# Reading a Binder Interface, One Swap at a Time: Sporulation Protein Spo0A

The target is the stage 0 sporulation protein A homolog from Clostridia, possibly only one domain of it.

Target sequence: MKLRVLVVEDNPLNMELMEELLLAKGWEVSKAFDVEEAKEVLRHGFPDLIFLDIQLPGQDGLSYATQLRREHGEALPPLIAITAHAMKGDEEKMLAAGFDYYLAKPFEFAEFYRVIELALNDINKDVGKA

Starting binder sequence: DDEEEIIEDLMIILDSVEERYSSSNGKITKEEFEEKISKLRKLLEELLKNPPEISSEEMREVLIEIIKIKKLIQ

The two are predicted to dock like this:
């Protein structure tokens, strides 16, 4: 299956690492370096999966996730938070904002692929997310 | 397993970079490029032999070096 993935990340190295890992699987990557770029990408249609960094310049990723979930509800593809803070309580805050999963920075490559697998399995299990 | 698959993915990325070298833009000679590729390929092959102790930091550093080479041949 050829996935379409949106990555919203302002750090160029993190973006390049994520892009290479996704391309190695034969997947398509759309890149956005802030919320305004992400909005432009999403205007043209939803990808299969969204990675969204919590800490972005301008509008932060947490507030953008809340906006996306409010606007789109269950029609939103799996939304994965990228965060430098993976302490207890941070997960609850991210889920409350509308994220489906999270990935701590710096991320392990195995965990990066595992979170994608989890998100894809949830799409396949749940009846109503199409 | 997961680590072995990731090392194989890194080898795919490295092969992709190796295929892209066509002519130098003056930043790196063909000999320097081939040496860098050869060092990384050898490292990845050794990691495949002994995967249980591979750290995520080593794999990240390898990918970072591949990305640096990719930028040198652009």
């Amino acid at each position: 299956m050829k996935l379409r993935v949106l990555v919203v990340e302002d750090n160029p190295l993190n973006m390049e690492l994520m892009e290479e890992l996704l391309l190695a699987k034969g997947w398509e990557v759309s890149k956005a370096f802030d919320v305004e770029e992400a909005k432009e990408v999403l205007r043209h249609g939803f990808p299969d999966l969204i990675f969204l960094d919590i800490q972005l310049p301008g509008q932060d990723g947490l507030s953008y996730a809340t906006q996306l979930r409010r606007e789109h509800g269950e029609a939103l593809p799996p939304l994965i938070a990228i965060t430098a803070h993976a302490m207890k309580g941070d997960e609850e805050k991210m889920l409350a904002a509308g994220f489906d999963y999270y990935l701590a920075k710096p991320f392990e490559f195995a965990e990066f692929y595992r979170v994608i697998e989890l998100a894809l399995n949830d799409i396949n299990k749940d009846v109503g997310k199409a | 397993d997961d680590e072995e698959e990731i090392i194989e993915d890194l080898m795919i990325i490295l092969d992709s970079v190796e295929e892209r070298y066509s002519s130098s833009n003056g930043k790196i000679t063909k000999e320097e490029f081939e040496e860098k590729i050869s060092k990384l390929r050898k490292l990845l092959e050794e990691l495949l032999k002994n995967p249980p102790e591979i750290s995520s930091e080593e794999m990240r550093e390898v990918l970072i070096e591949i990305i640096k080479i990719k930028k040198l041949i652009q």

Every structure and every change in binding described here came from computer prediction, and nothing was tested at the bench.

## 1. I6L

The I6L variant was set against the running best, here the starting design, and its predicted binding to the target was found to be far inferior. The starting design stayed in place. Ile6 sits on the binder's first helix, where it packed against the target's Phe109, Ala110 and Tyr113, a largely nonpolar patch. With Leu6, the model no longer settled on a trustworthy arrangement, so there were no new contacts to read. Leucine is just as greasy and has the same number of atoms, so the difference probably lay in shape: isoleucine branches right beside the backbone, leucine one carbon further out.

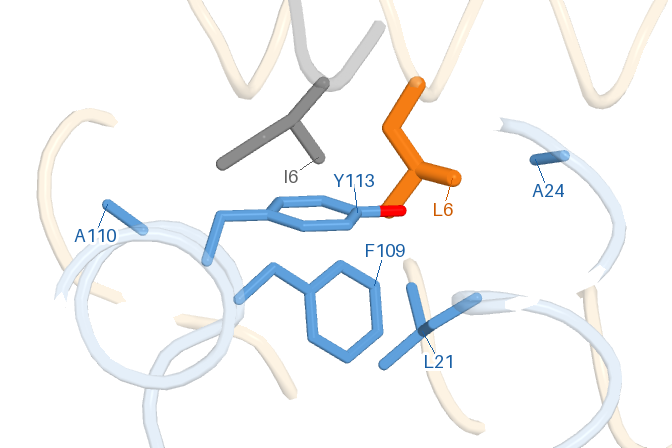
Close-up of I6L, with the old side chain in gray, the new one in orange, and target residues including Phe109, Ala110 and Tyr113 in blue. Throughout, dashed lines are the polar contacts of just the one model drawn; the text goes by what most predictions agree on, which may be fewer bonds.

## 2. R20L

Judged against the running best, the R20L variant's hold on the target was predicted to be firmer, and the swap was carried forward. Position 20 lies further along the binder's first helix. Neither the original arginine nor the new leucine made a lasting contact with the target, so the contacts do not explain the gain. Swapping a charged side chain for a nonpolar one can alter how a small protein packs against itself, but nothing here shows that this happened.

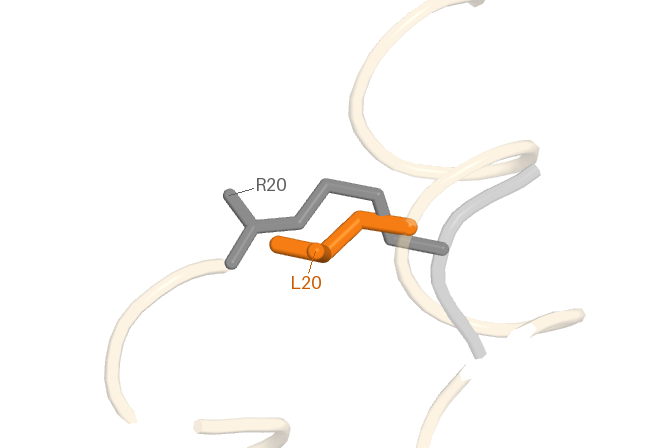
Close-up of R20L, where no target residue is close enough to be drawn.

## 3. R60E

Swapping in R60E was predicted to leave the binder a much weaker binder of the target, so the running best kept Arg60. This residue is on the binder's third helix, and its long side chain lay against the target's Phe109. Glutamate is shorter and carries the opposite charge. The model gave no dependable placement for the Glu60 version, which means its contacts cannot be compared with the old ones. The likeliest culprit was the reversal of charge, which suggests that this spot has little tolerance for an acid.

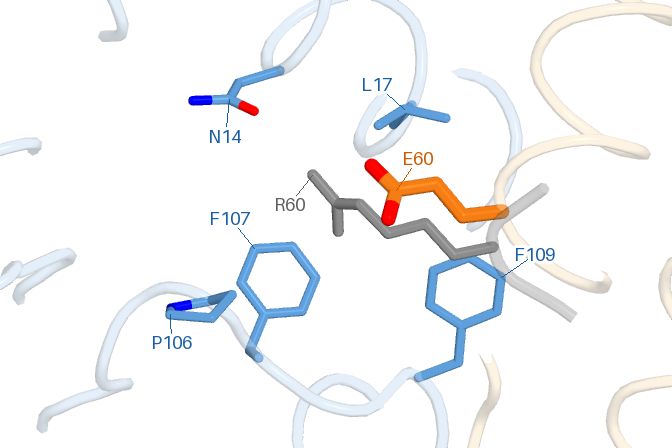
Close-up of R60E, with the target's Asn14, Leu17, Pro106, Phe107 and Phe109 drawn.

## 4. I13V

The I13V variant was set against the running best, and its predicted binding to the target was found to be superior. It became the new running best. Ile13, on the binder's first helix, had packed on the target's Glu20 and Ala24. Val13, one carbon smaller, kept only the Glu20 contact. Its neighbors made up the difference: the binder's Glu5 and Asp9 now packed on the target's Tyr113, and the binder's Ile12 reached Ala24. Perhaps the slimmer side chain let the helix settle more closely. A swap can thus lose a contact of its own while the surrounding interface gains several.

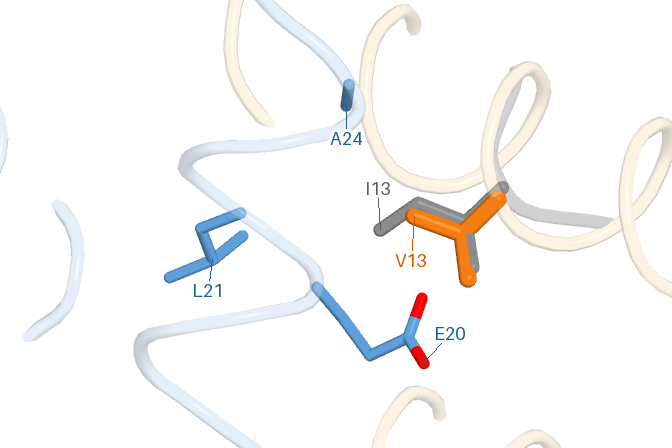
Close-up of I13V, with the target's Glu20, Leu21 and Ala24 drawn.

## 5. R60M

Judged against the running best, the R60M variant's hold on the target was predicted to be far looser, and Arg60 was retained. The contacts at the position itself would not have suggested this. Arg60 packed on the target's Phe109, whereas Met60 touched Leu17, Phe107 and Phe109. The binder's Ser56 also gained a hydrogen bond to the backbone of Phe109. Against that, the binder's Ile6 lost Ala110 and its Leu63 lost Glu20. Methionine is long and flexible but uncharged, so the missing positive charge may have mattered more than the extra nonpolar contact.

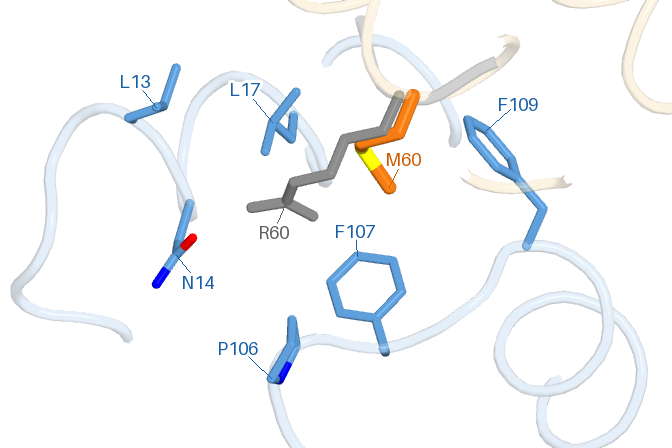
Close-up of R60M, with target residues including Leu17, Phe107 and Phe109 drawn.

## 6. M59L

Swapping in M59L was predicted to leave the binder about as good a binder of the target as before, and the running best was left unchanged. Met59 is on the binder's third helix, next to Arg60 in sequence, and it packed on the target's Phe109. Leu59 did the same. Both side chains are nonpolar and similar in bulk, which probably explains why the aromatic ring of Phe109 could accept either one.

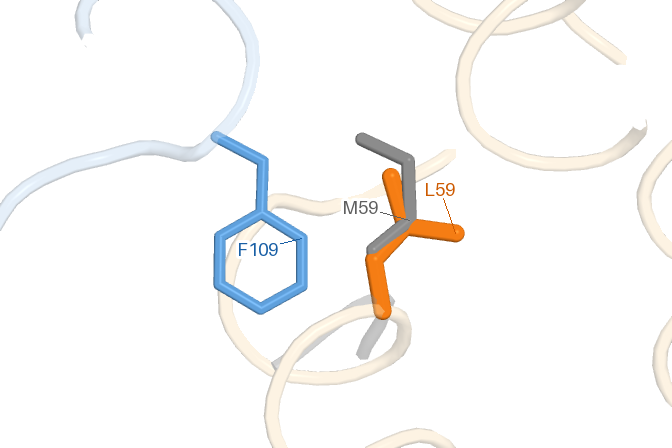
Close-up of M59L, with the target's Phe109 drawn.

## 7. M59I

The M59I variant was set against the running best, and its predicted binding to the target was found to be far inferior. Met59 stayed. Ile59 still packed on the target's Phe109, so the damage showed elsewhere, on the first helix. There the binder's Glu5 lost its contact with Tyr113, Ile6 lost Ala110, and Asp9 lost its hydrogen bond to Tyr113. New contacts from Asp2 to Ala110 and from Val13 to Ala24 did not compensate. Isoleucine is as nonpolar as leucine, so its branching close to the backbone was the probable problem. That same branching had seemed to suit position 6, a reminder that shape preferences are local.

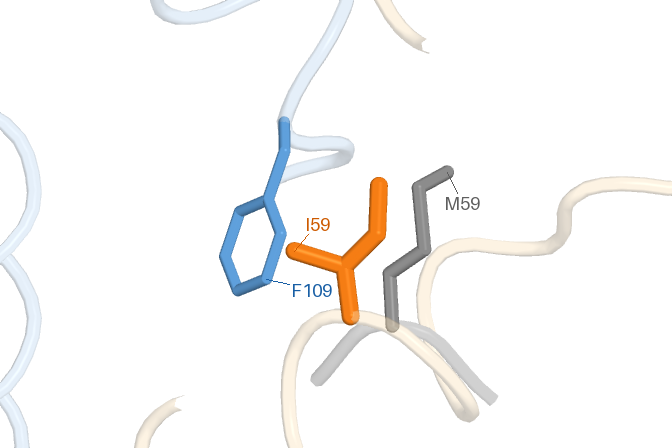
Close-up of M59I, with the target's Phe109 drawn.

## 8. E5D

Judged against the running best, the E5D variant's hold on the target was predicted to be looser, and Glu5 was kept. Glu5, near the start of the binder's first helix, formed a salt bridge with the target's Lys25 and also packed on Tyr113. Asp5 made no steady contact with the target at all. The two acids carry the same charge, but aspartate is one carbon shorter. Reach was therefore the likely difference: the right charge helps only if it can get to its partner.

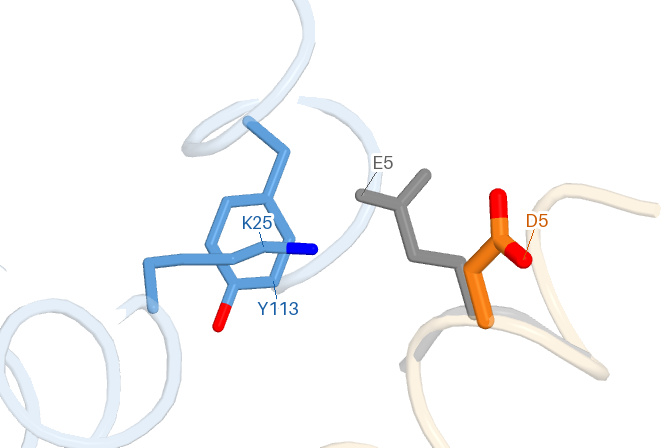
Close-up of E5D, with the target's Lys25 and Tyr113 drawn.

## 9. V13T

Swapping in V13T was predicted to leave the binder a much weaker binder of the target, so Val13 remained. Valine and threonine are nearly the same size and shape, but threonine has a hydroxyl where valine has a methyl. Val13 had packed on the target's Glu20, while Thr13 made only faint contact with Glu20 and Ala24. The binder's Lys70 newly packed on Glu20, but Glu5 and Asp9 lost their contacts with Tyr113, including the hydrogen bond from Asp9. With size almost constant, the added polarity was the probable cause.

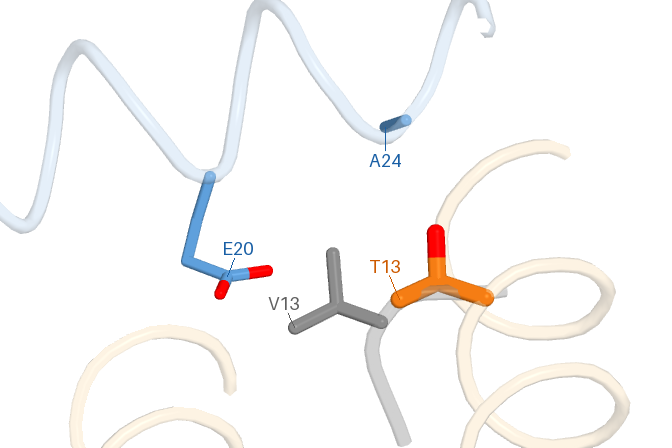
Close-up of V13T, with the target's Glu20 and Ala24 drawn.

## 10. D2I

The D2I variant was set against the running best, and its predicted binding to the target was found to be superior. Ile2 was carried forward. Position 2 is at the very beginning of the binder's first helix, where Asp2 had made no steady contact with the target. Ile2 packed on Ala110 and Arg114, extending the interface along the target helix that also holds Tyr113. A nonpolar side chain can lie against alanine and against the carbon-rich stem of arginine, which probably accounts for the gain.

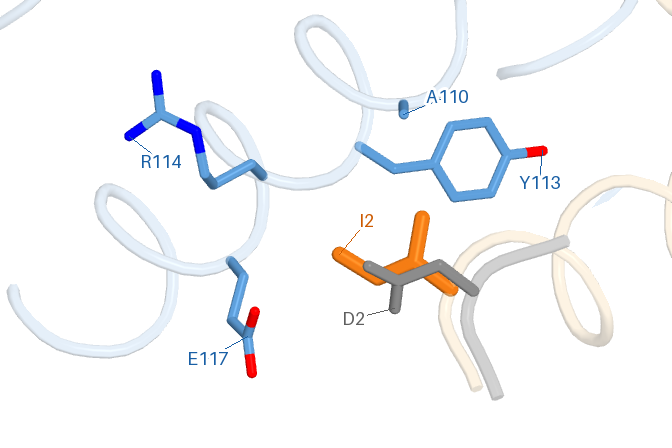
Close-up of D2I, with the target's Ala110, Tyr113, Arg114 and Glu117 drawn.

## 11. L43E

Judged against the running best, the L43E variant's hold on the target was predicted to be neither noticeably firmer nor looser, and Leu43 stayed. This residue is on the binder's second helix, away from the target. Neither leucine nor glutamate touched the target there, so even a change from nonpolar to charged had no direct interaction to disturb.

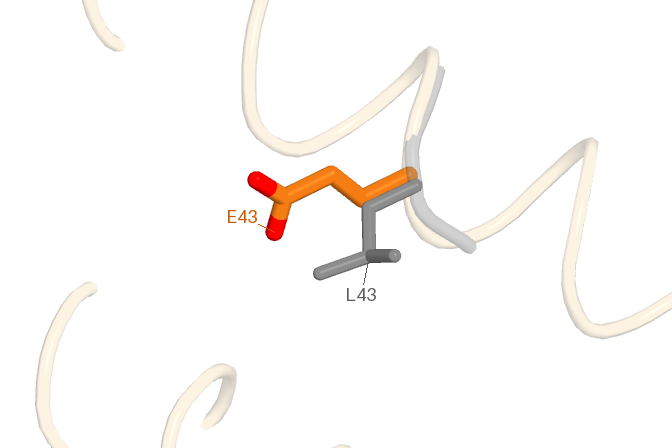
Close-up of L43E, where no target residue is close enough to be drawn.

## 12. R60F

Swapping in R60F was predicted to leave the binder a far weaker binder of the target, and Arg60 held its place. In the running best, Arg60 now made a hydrogen bond to the backbone of the target's Phe107 as well as packing on Phe109. Phe60 gave up both and packed on Leu17 instead. The binder's Leu10 gained Phe109, but Ile2 lost Arg114, Ile6 lost Ala110 and Leu63 lost Glu20. Phenylalanine offers a broad nonpolar ring but no positive charge, the same lack seen with methionine and glutamate.

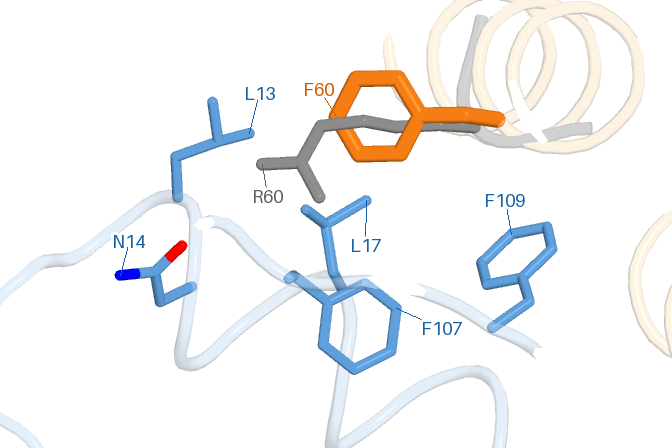
Close-up of R60F, with the target's Leu13, Asn14, Leu17, Phe107 and Phe109 drawn.

## 13. S56Q

The S56Q variant was set against the running best, and its predicted binding to the target was found to be nearly indistinguishable. Ser56 was kept. It sits on the binder's third helix and packed on the target's Glu108. The longer Gln56 held that contact, added one to Ala110, and made hydrogen bonds to the backbone of Phe109 and Ala110. Meanwhile the binder's Leu63 lost Glu20. The new polar contacts may have been offset by that loss, or simply have been worth little.

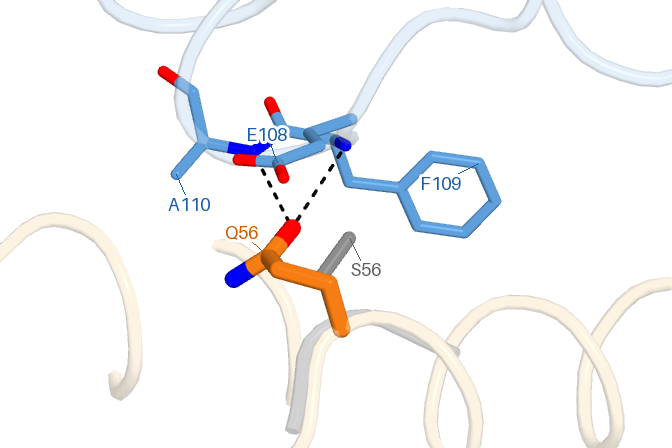
Close-up of S56Q, with the target's Glu108, Phe109 and Ala110 drawn.

## 14. R60K

Judged against the running best, the R60K variant's hold on the target was predicted to be about equally firm, and Arg60 remained. Lys60 still packed on the target's Phe109, but the hydrogen bond to the backbone of Phe107 was gone, as was the contact between the binder's Met59 and Phe109. Unlike glutamate, methionine and phenylalanine, lysine preserves the positive charge, which likely explains why it was tolerated.

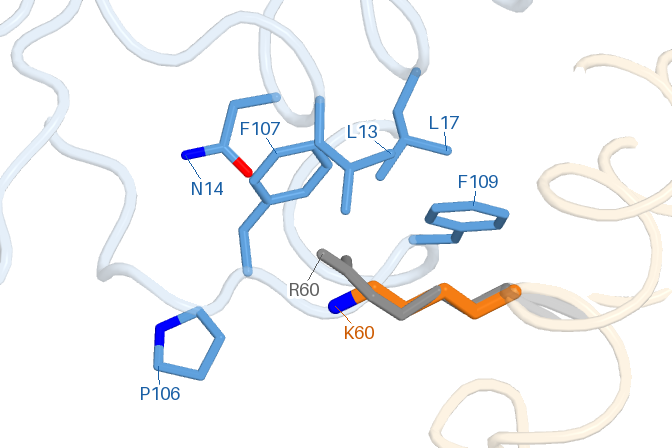
Close-up of R60K, with target residues including Leu17, Phe107 and Phe109 drawn.

## 15. S56K

Swapping in S56K was predicted to leave the binder roughly as good a binder of the target, so Ser56 stayed. Lys56 kept the packing on the target's Glu108 and added a salt bridge to it, an obvious pairing of opposite charges. The binder's Met59, however, lost its contact with Phe109. A salt bridge exposed to water often contributes little, which may be why no clear gain appeared.

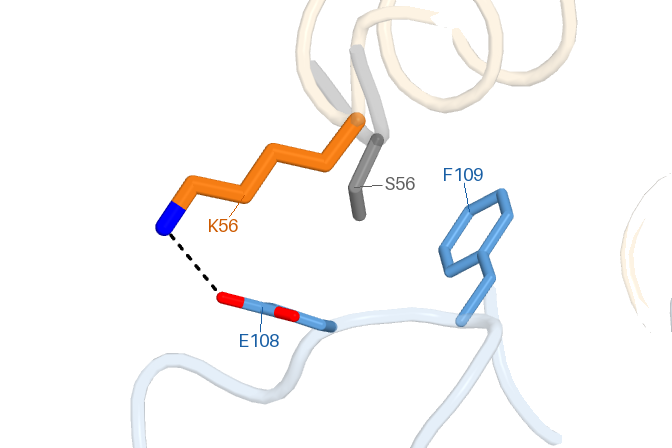
Close-up of S56K, with the target's Glu108 and Phe109 drawn.

## 16. I2V

The I2V variant was set against the running best, and its predicted binding to the target was found to be much the same. Ile2 was retained. Val2 still packed on the target's Ala110 but touched Tyr113 in place of Arg114. Both side chains are nonpolar and branched, so the small loss of bulk was probably easy to absorb at this end of the helix.

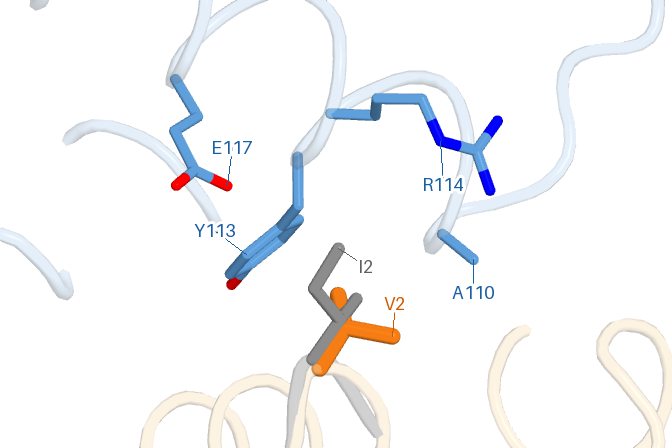
Close-up of I2V, with the target's Ala110, Tyr113, Arg114 and Glu117 drawn.

## 17. S56N

Judged against the running best, the S56N variant's hold on the target was predicted to be neither clearly firmer nor looser, and Ser56 was kept. Asn56 packed on the target's Glu108, as serine had, and gained a hydrogen bond to the backbone of Phe109. As with glutamine and lysine, an extra polar contact here brought no clear benefit, perhaps because water can satisfy the same groups.

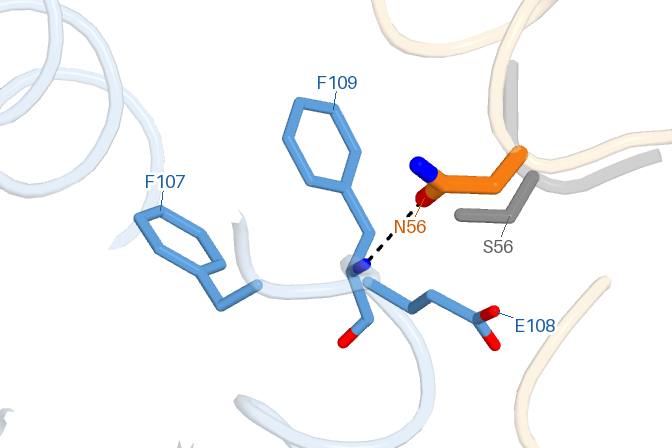
Close-up of S56N, with the target's Phe107, Glu108 and Phe109 drawn.

## What this target wants from a binder

The overall best was the design reached in round 10, which combines R20L, I13V and D2I. It was predicted to bind far better than the starting design.

Final binder sequence: DIEEEIIEDLMIVLDSVEELYSSSNGKITKEEFEEKISKLRKLLEELLKNPPEISSEEMREVLIEIIKIKKLIQ

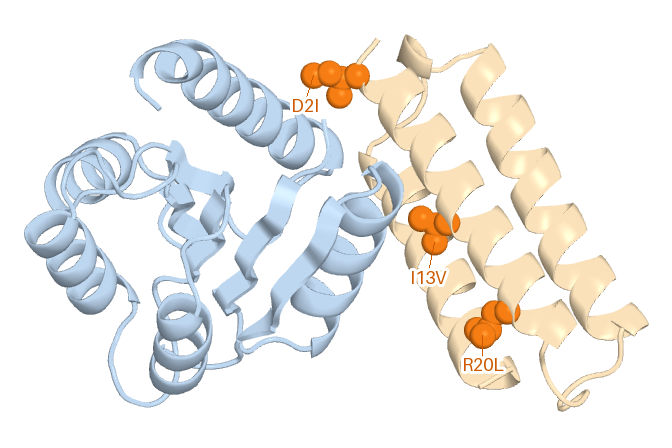
The whole final complex, with the target in pale blue, the binder in pale orange, and the side chains that differ from the start as orange spheres.

The predictions favor a nonpolar face on the binder's first helix, set against the target's Phe109, Ala110 and Tyr113. Position 2 gained from a branched nonpolar residue, either isoleucine or valine. Position 6 favored isoleucine over leucine, and position 13 favored valine over both isoleucine and polar threonine. At position 5, glutamate was preferred to the shorter aspartate, apparently because it reaches Lys25.

On the third helix, position 60 called for a positive charge: arginine and lysine fared alike, while glutamate, methionine and phenylalanine were all far worse. Position 59, against Phe109, accepted methionine or leucine but not isoleucine. Position 56 was forgiving, and longer polar side chains there added contacts without clear gain.

Other contacts, such as Leu63 and Ile67 on the target's Leu17, or Lys70 and Lys71 with its acids Glu20 and Glu16, look sensible but were never varied, so their importance is an open question. The benefit of R20L remains unexplained. What to avoid, on this evidence, is an uncharged or acidic residue at 60, a polar one at 13, and the assumption that a design with more contacts will also be predicted to bind better.